# Fitting a nanobody to the helical face of a carrier domain

This site on an actinomycete carrier domain-containing protein poses a mixed chemical problem. Leucines and valines sit among aspartates on a helix, beside a loop that also mixes hydrophobic and charged residues. A binder has to cover the greasy surface without leaving buried charges unpaired.

Target sequence: MTRDQVSAVVRENILAVRPDLDPSEIREDRTMEELGCSSLDRLDVVVGCLDACDLDLRAERLDGVTGIGGLVDALLAGAVRRP

Starting nanobody (VHH): EVQLVESGGGVVQPGGSLRLSCAASGFTISNAYMYWYRQAAGIERELIASILTKGLTGYVDSVKGRFTISRDNSENTMYLQMNSLRAEDTGLYYCAKAKRPGLRVSRLTDDDIAVWGQGTLVTVSS

A model of the two together, with the target as the first chain:
Amino acid sequence: MTRDQVSAVVRENILAVRPDLDPSEIREDRTMEELGCSSLDRLDVVVGCLDACDLDLRAERLDGVTGIGGLVDALLAGAVRRP
Amino acid sequence: EVQLVESGGGVVQPGGSLRLSCAASGFTISNAYMYWYRQAAGIERELIASILTKGLTGYVDSVKGRFTISRDNSENTMYLQMNSLRAEDTGLYYCAKAKRPGLRVSRLTDDDIAVWGQGTLVTVSS
């Protein structure tokens, strides 16, 4: 998957838990917390992104991911390991 | 015979701590999405914490930073460590097993739950 494809997956999953957000606010320099996402919202976003990318990352691999760009980076790194 | 048995509830002063346990039988706890709910008098049960099959965790804002969900797979047991307890944390605490993995945690309904425990009472009072 390309970075643009992964970014689109992340945006769609954020909008699924926060449909009230303006899509233009969902940028790599923002965090889900800054967008008003709860810890449960973030959990659903992460799970949805892993499912959409066909990835199986353990929680330890996602420790310290605080922003949207960081999540995109983690998903891209995981996607490189899968054919 | 899938069963969940909570323990560890009690009476504690504000600012105190309790650790709840949820012993699971009839299934392997690490293969399920597991949850803690609480119910105050006169209010519907609310989801407060989740732990998923890969160890990902989530919390509602009212408990985030104070409560920690965990599990010990060798004991087939889930825990809820509750610190900095407040009067509003008083209620009946339930553990729950999802019907299937992959459920959206932020949009759960009772129909998504396969098994509930019977609950353990936590009272926070001075």

Numbering is sequential along each chain and follows no antibody scheme. Every structure and effect here is computed from a predicted interface, not measured.

At the start, the nanobody's CDR2 rests Leu52 and Leu56 against target Leu43, while CDR3 hydrogen-bonds to target Asp44. Each design is made from, and compared with, the best so far, called the template.

## Y33K

Predicted affinity falls with Y33K in CDR1. The tyrosine only grazes target Val47, and the lysine design has no reliable placement. A charge may be unwelcome beside that hydrophobic side chain, but so light a contact explains little.

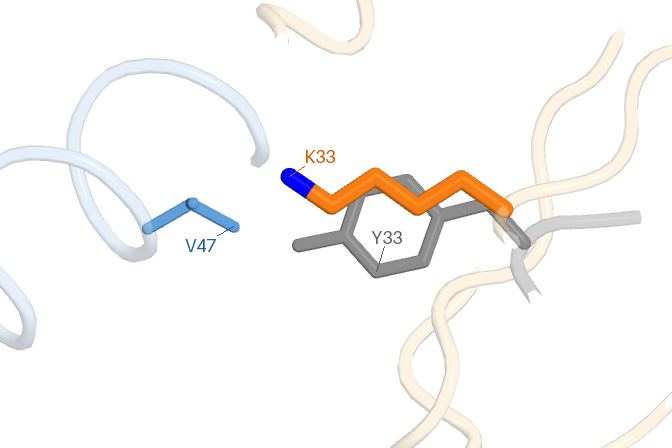
Y33K beside target Val47, with the old side chain gray, the new one orange and the target's residues blue. Dashes in these pictures mark polar contacts in a single prediction; the description keeps to bonds found in a majority of the models.

## K54F and S106H

With K54F in CDR2 and S106H in CDR3, computed binding goes up, and this becomes the template. Position 54 trades a salt bridge to target Asp56 for hydrophobic contact with Val46, Leu50 and Leu62. Binder His106 keeps the backbone hydrogen bond to target Asp44 and, in place of serine's side-chain bond there, bonds to Asp41 and leans on Leu40. Either change could help by covering more nonpolar surface.

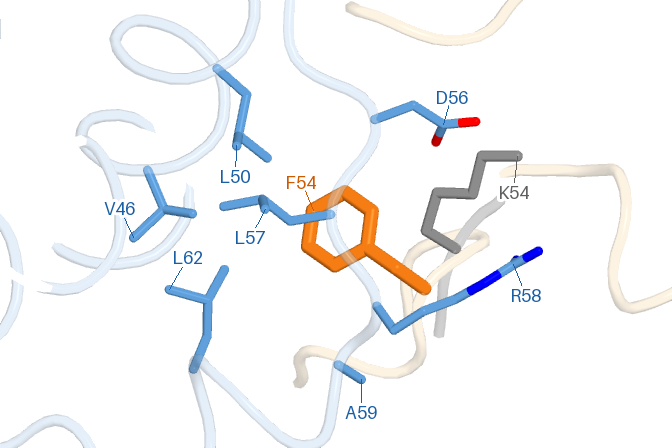
K54F among target Val46, Leu50, Asp56 and Leu62.

## Y59F and V105G

Predicted affinity is far lower with Y59F and V105G. In the template, Tyr59 and Val105 make hydrogen bonds through their backbones to target Ser39 and Asp44, respectively, and the valine also touches Leu40. The new complex is too uncertain to read. Glycine may loosen CDR3, though the missing tyrosine hydroxyl could also matter.

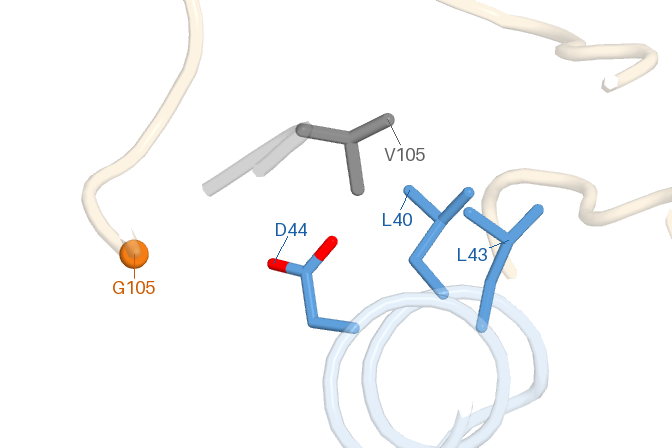
V105G laid onto the template's pose, near target Leu40, Leu43 and Asp44.

## T57I and R104G

Pairing T57I with R104G sends computed binding sharply down. Binder position 57 remains marginal, brushing target Leu43. Arg104 lies against target Asp44 and Val47, which glycine hardly reaches, and binder His106 loses its contact with Leu40. The arginine looks like the costlier loss, but the pair does not separate the effects.

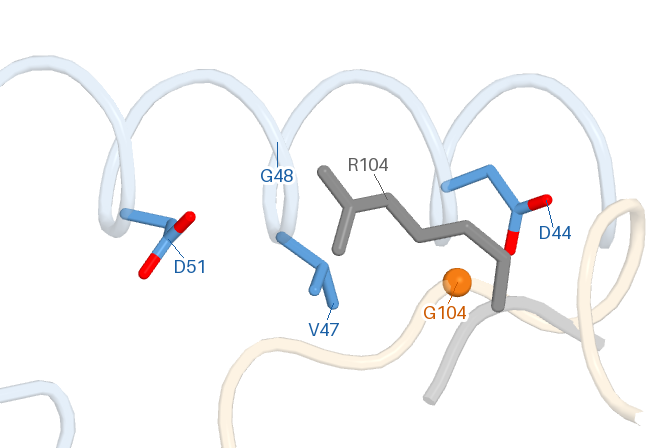
R104G opposite target Asp44, Val47, Gly48 and Asp51.

## G102A

G102A alone lowers predicted affinity greatly. Binder Gly102 scarcely meets target Val47, and the alanine design cannot be placed with confidence. Lost contact is a poor explanation; perhaps CDR3 needs a backbone conformation, or a close approach, that glycine allows.

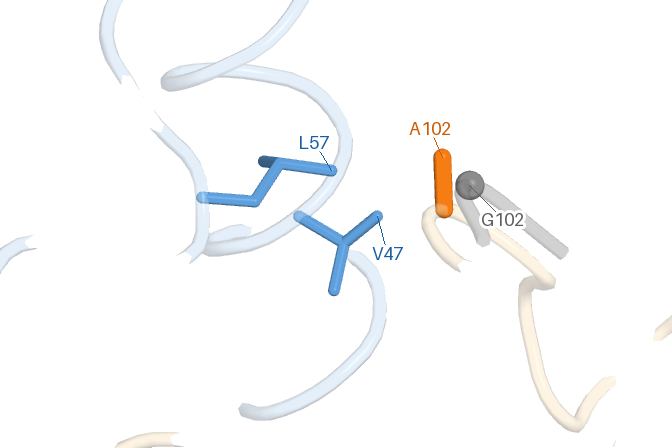
G102A near target Val47 and Leu57.

## S50N

Computed binding goes far down with S50N in CDR2. The serine sits just within reach of target Leu40 and Leu43, and asparagine yields no dependable complex. A larger polar group may be hard to accommodate beside these leucines.

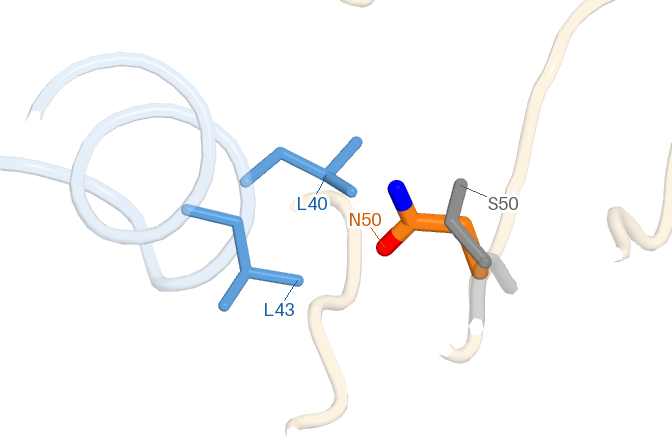
S50N beside target Leu40 and Leu43.

## S50N and V105R

When S50N comes with V105R, predicted affinity is again far lower. Arginine replaces a valine that rests on target Leu40, and the resulting arrangement is unresolved. Since S50N is damaging by itself, this says little about the arginine.

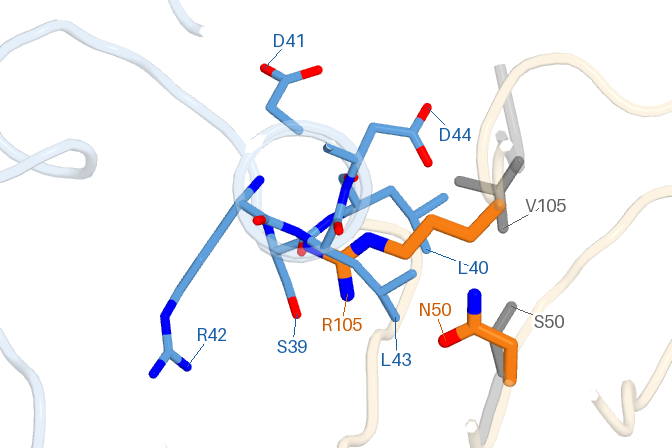
V105R and S50N laid onto the template's pose, along target Ser39 to Asp44.

## L52Y and V105K

Predicted affinity falls steeply with L52Y and V105K. The template's Leu52 and Val105 cover target Leu43 and Leu40, and no trustworthy geometry emerges for their replacements. Both mutations bring bulk and polarity to a hydrophobic contact, so either could be responsible.

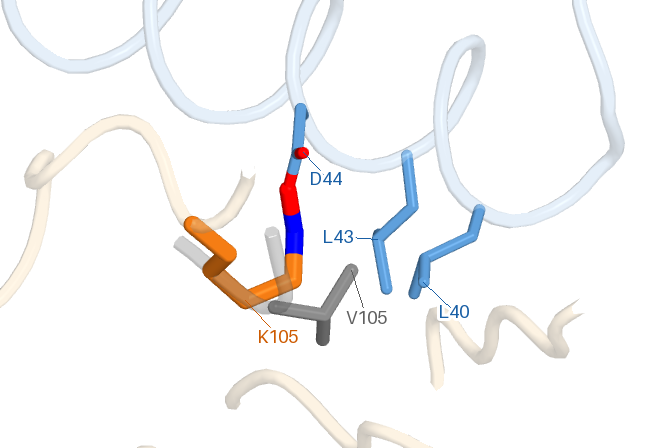
V105K near target Leu40, Leu43 and Asp44.

## T57W and H106K

Predicted affinity rises with T57W and H106K, and both enter the template. Binder Lys106 replaces histidine's hydrogen bonds to target Asp41 with a salt bridge, while still lying along Leu40 and Asp44. A nonpolar stem with a positive tip seems well matched to that surface.

Binder Trp57 only skims target Ser39, Arg42 and Leu43. Elsewhere, binder Tyr33 and Phe54 settle against target Val47, and the backbone hydrogen bond of Phe54 moves from target Ala59 to Leu62. The gain could reflect the salt bridge, this reseating, or both.

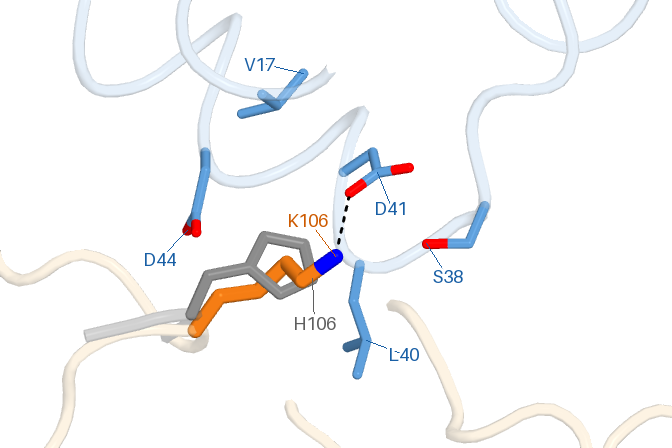
H106K with target Leu40, Asp41 and Asp44.

## F54Y and W57I

Computed binding goes down with F54Y and W57I. Whereas binder Phe54 nestles among target Val46, Val47, Leu50 and Leu62, tyrosine lies against Arg58 and lacks the backbone bond to Leu62. Binder Ile57 stays peripheral, like the tryptophan, so the contacts point more toward position 54.

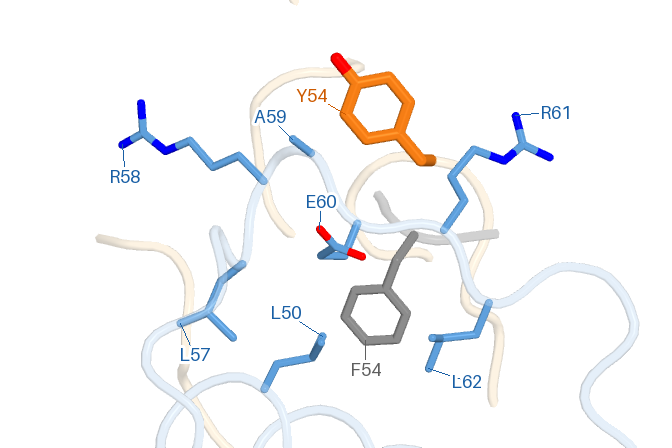
F54Y beside target Leu50 and the loop from Leu57 to Leu62.

## F54L

F54L gives lower predicted affinity. The leucine leaves the hydrophobic patch for target Leu57 and Arg58, and binder Arg104 loses contact with target Val47. Hydrophobicity alone appears insufficient here; the size and flatness of the ring probably matter.

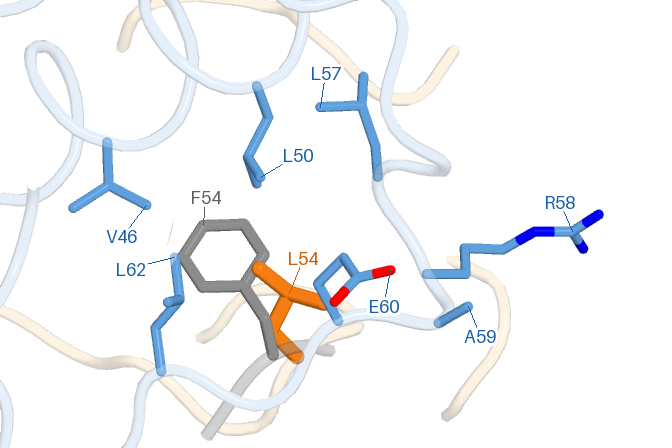
F54L with target Val46, Leu50, Leu57, Arg58 and Leu62.

## F54Y

On its own, F54Y also makes predicted affinity fall. Tyrosine moves to target Leu57 and Arg58, while binder Pro101 loses its contact with Leu57. The hydroxyl is thus enough to displace the modelled ring, plausibly because it is costly to bury among nonpolar side chains.

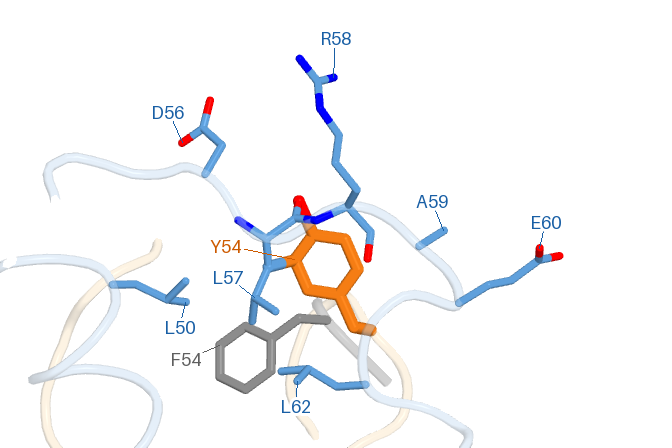
F54Y near target Leu50, Leu57, Arg58 and Leu62.

## S50V and R104I

Computed binding drops a long way with S50V and R104I. Binder Val50 makes fuller contact with target Leu43, but Ile104, though still touching Asp44, gives up Val47 and the salt bridge to Asp51 that arginine makes in this template. Binder Phe54 also slips away from target Val47 and Leu62. Lost charge pairing and crowding at position 50 are both plausible causes.

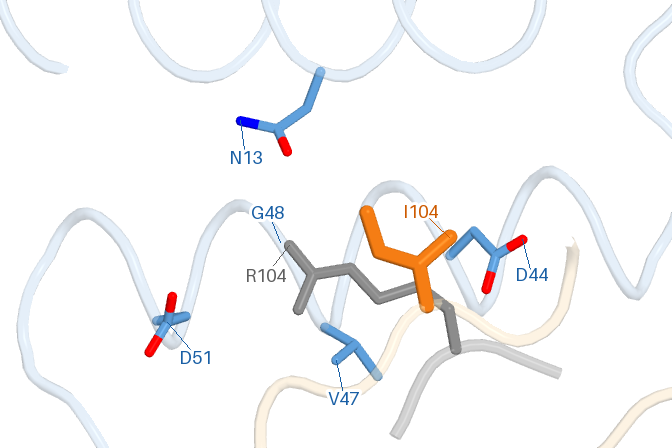
R104I opposite target Asp44, Val47 and Asp51.

## R104T and K106N

R104T with K106N leaves predicted affinity far lower. These mutations remove the CDR3 charges that pair with target Asp51 and Asp41, and the design finds no convincing orientation. Short neutral side chains seem a poor match for this acidic stretch, although their separate costs are unknown.

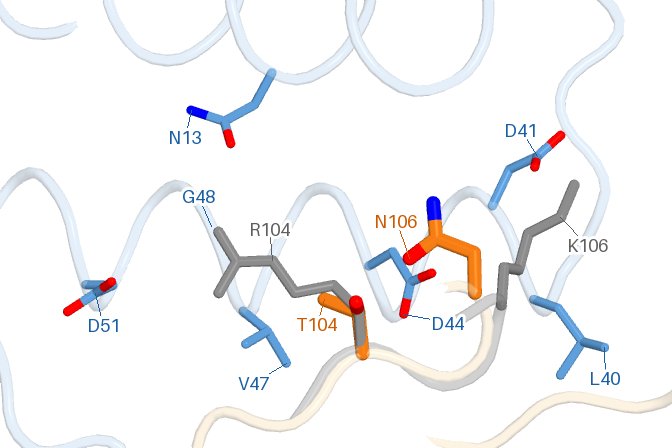
K106N and R104T laid onto the template's pose, near target Asp41, Asp44 and Asp51.

## L52F

With L52F, predicted affinity falls sharply. Binder Leu52 sits against target Leu43, and the phenylalanine design has no reliable contacts to compare. Together with the earlier design containing tyrosine here, this suggests too little room for an aromatic ring.

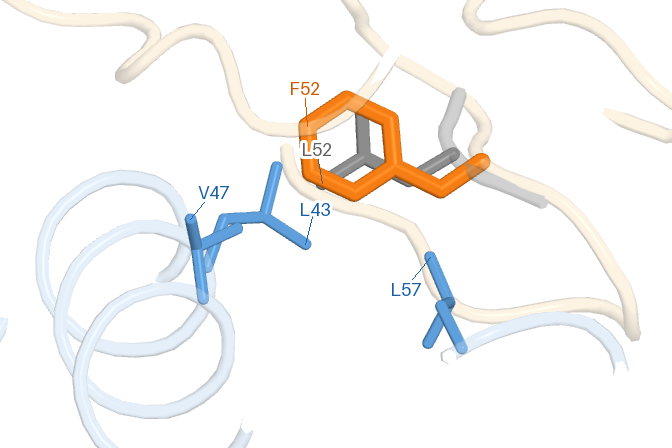
L52F near target Leu43, Val47 and Leu57.

## L56W

Predicted affinity is higher with L56W, which joins the template. Where leucine rests on target Val46, tryptophan also reaches Met32, Arg42, Leu43, Leu62 and Val65, and hydrogen-bonds to the Leu62 backbone. Binder Val105 gains contact with target Leu43 as well. The indole probably helps by filling the space between helix and loop while finding a partner for its NH.

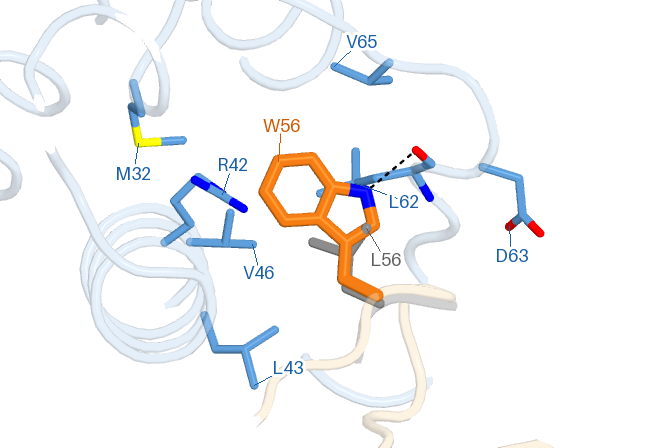
L56W among target Met32, Arg42, Leu43, Val46, Leu62 and Val65.

## F54K and K106S

F54K and K106S restore starting residues, and computed binding goes far down. Binder Lys54 abandons the hydrophobic patch for target Asp63, and neighbouring binder Thr53 loses its hydrogen bonds to target Leu57 and Arg61. Binder Ser106 bonds to target Asp44 but offers neither the Asp41 salt bridge nor the Leu40 contact. Trp56 apparently cannot make up for the combined loss.

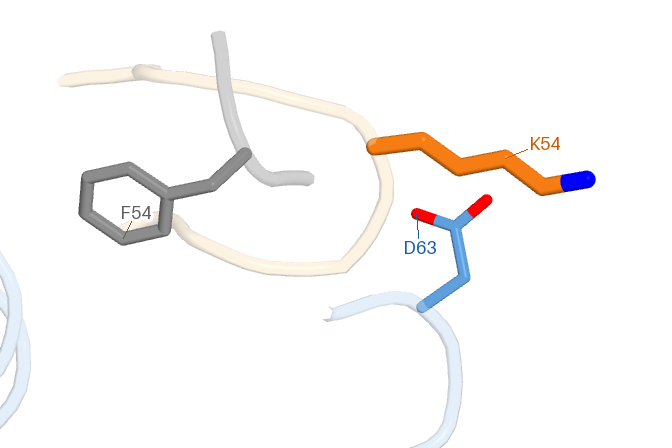
F54K near target Asp63, with the old binder laid onto the new pose.

## What this target wants from a binder

The best design carries K54F, L56W, T57W and S106K. Its predicted affinity is far higher than that of the starting nanobody, and its interface is modelled with moderate confidence.

Final sequence: EVQLVESGGGVVQPGGSLRLSCAASGFTISNAYMYWYRQAAGIERELIASILTFGWWGYVDSVKGRFTISRDNSENTMYLQMNSLRAEDTGLYYCAKAKRPGLRVKRLTDDDIAVWGQGTLVTVSS

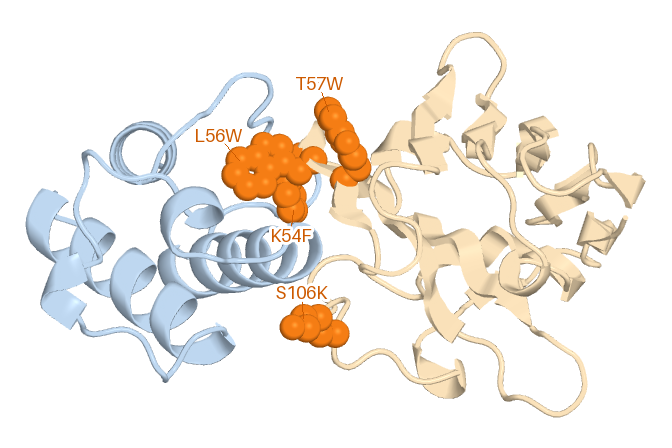
The final complex, with the target pale blue, the binder pale orange and the side chains changed from the start as orange spheres.

The predictions favor aromatic side chains in CDR2 where the target's helix meets its loop. Position 54 prefers phenylalanine, against target Val46, Val47, Leu50 and Leu62, over tyrosine or leucine. Position 56 prefers tryptophan, which combines broad contact with a hydrogen bond. Single mutations support both choices, whereas the value of the peripheral Trp57 remains uncertain.

In CDR3, they favor long positive side chains flanking a compact hydrophobic one. Binder Arg104 lies over target Asp44 and Val47, Val105 covers Leu40 and Leu43, and Lys106 pairs with Asp41, while the CDR3 backbone hydrogen-bonds to Asp44. These preferences all come from paired mutations, so the pattern is firmer than any one assignment.

The predictions also favor keeping the binder's Tyr33, Ser50, Leu52 and Gly102. The changes to avoid are lysine at 33, added bulk at 50 or 102, an aromatic ring at 52, and removing the positive charges at 104 and 106. On this target, light contact does not mean that a position is free to change.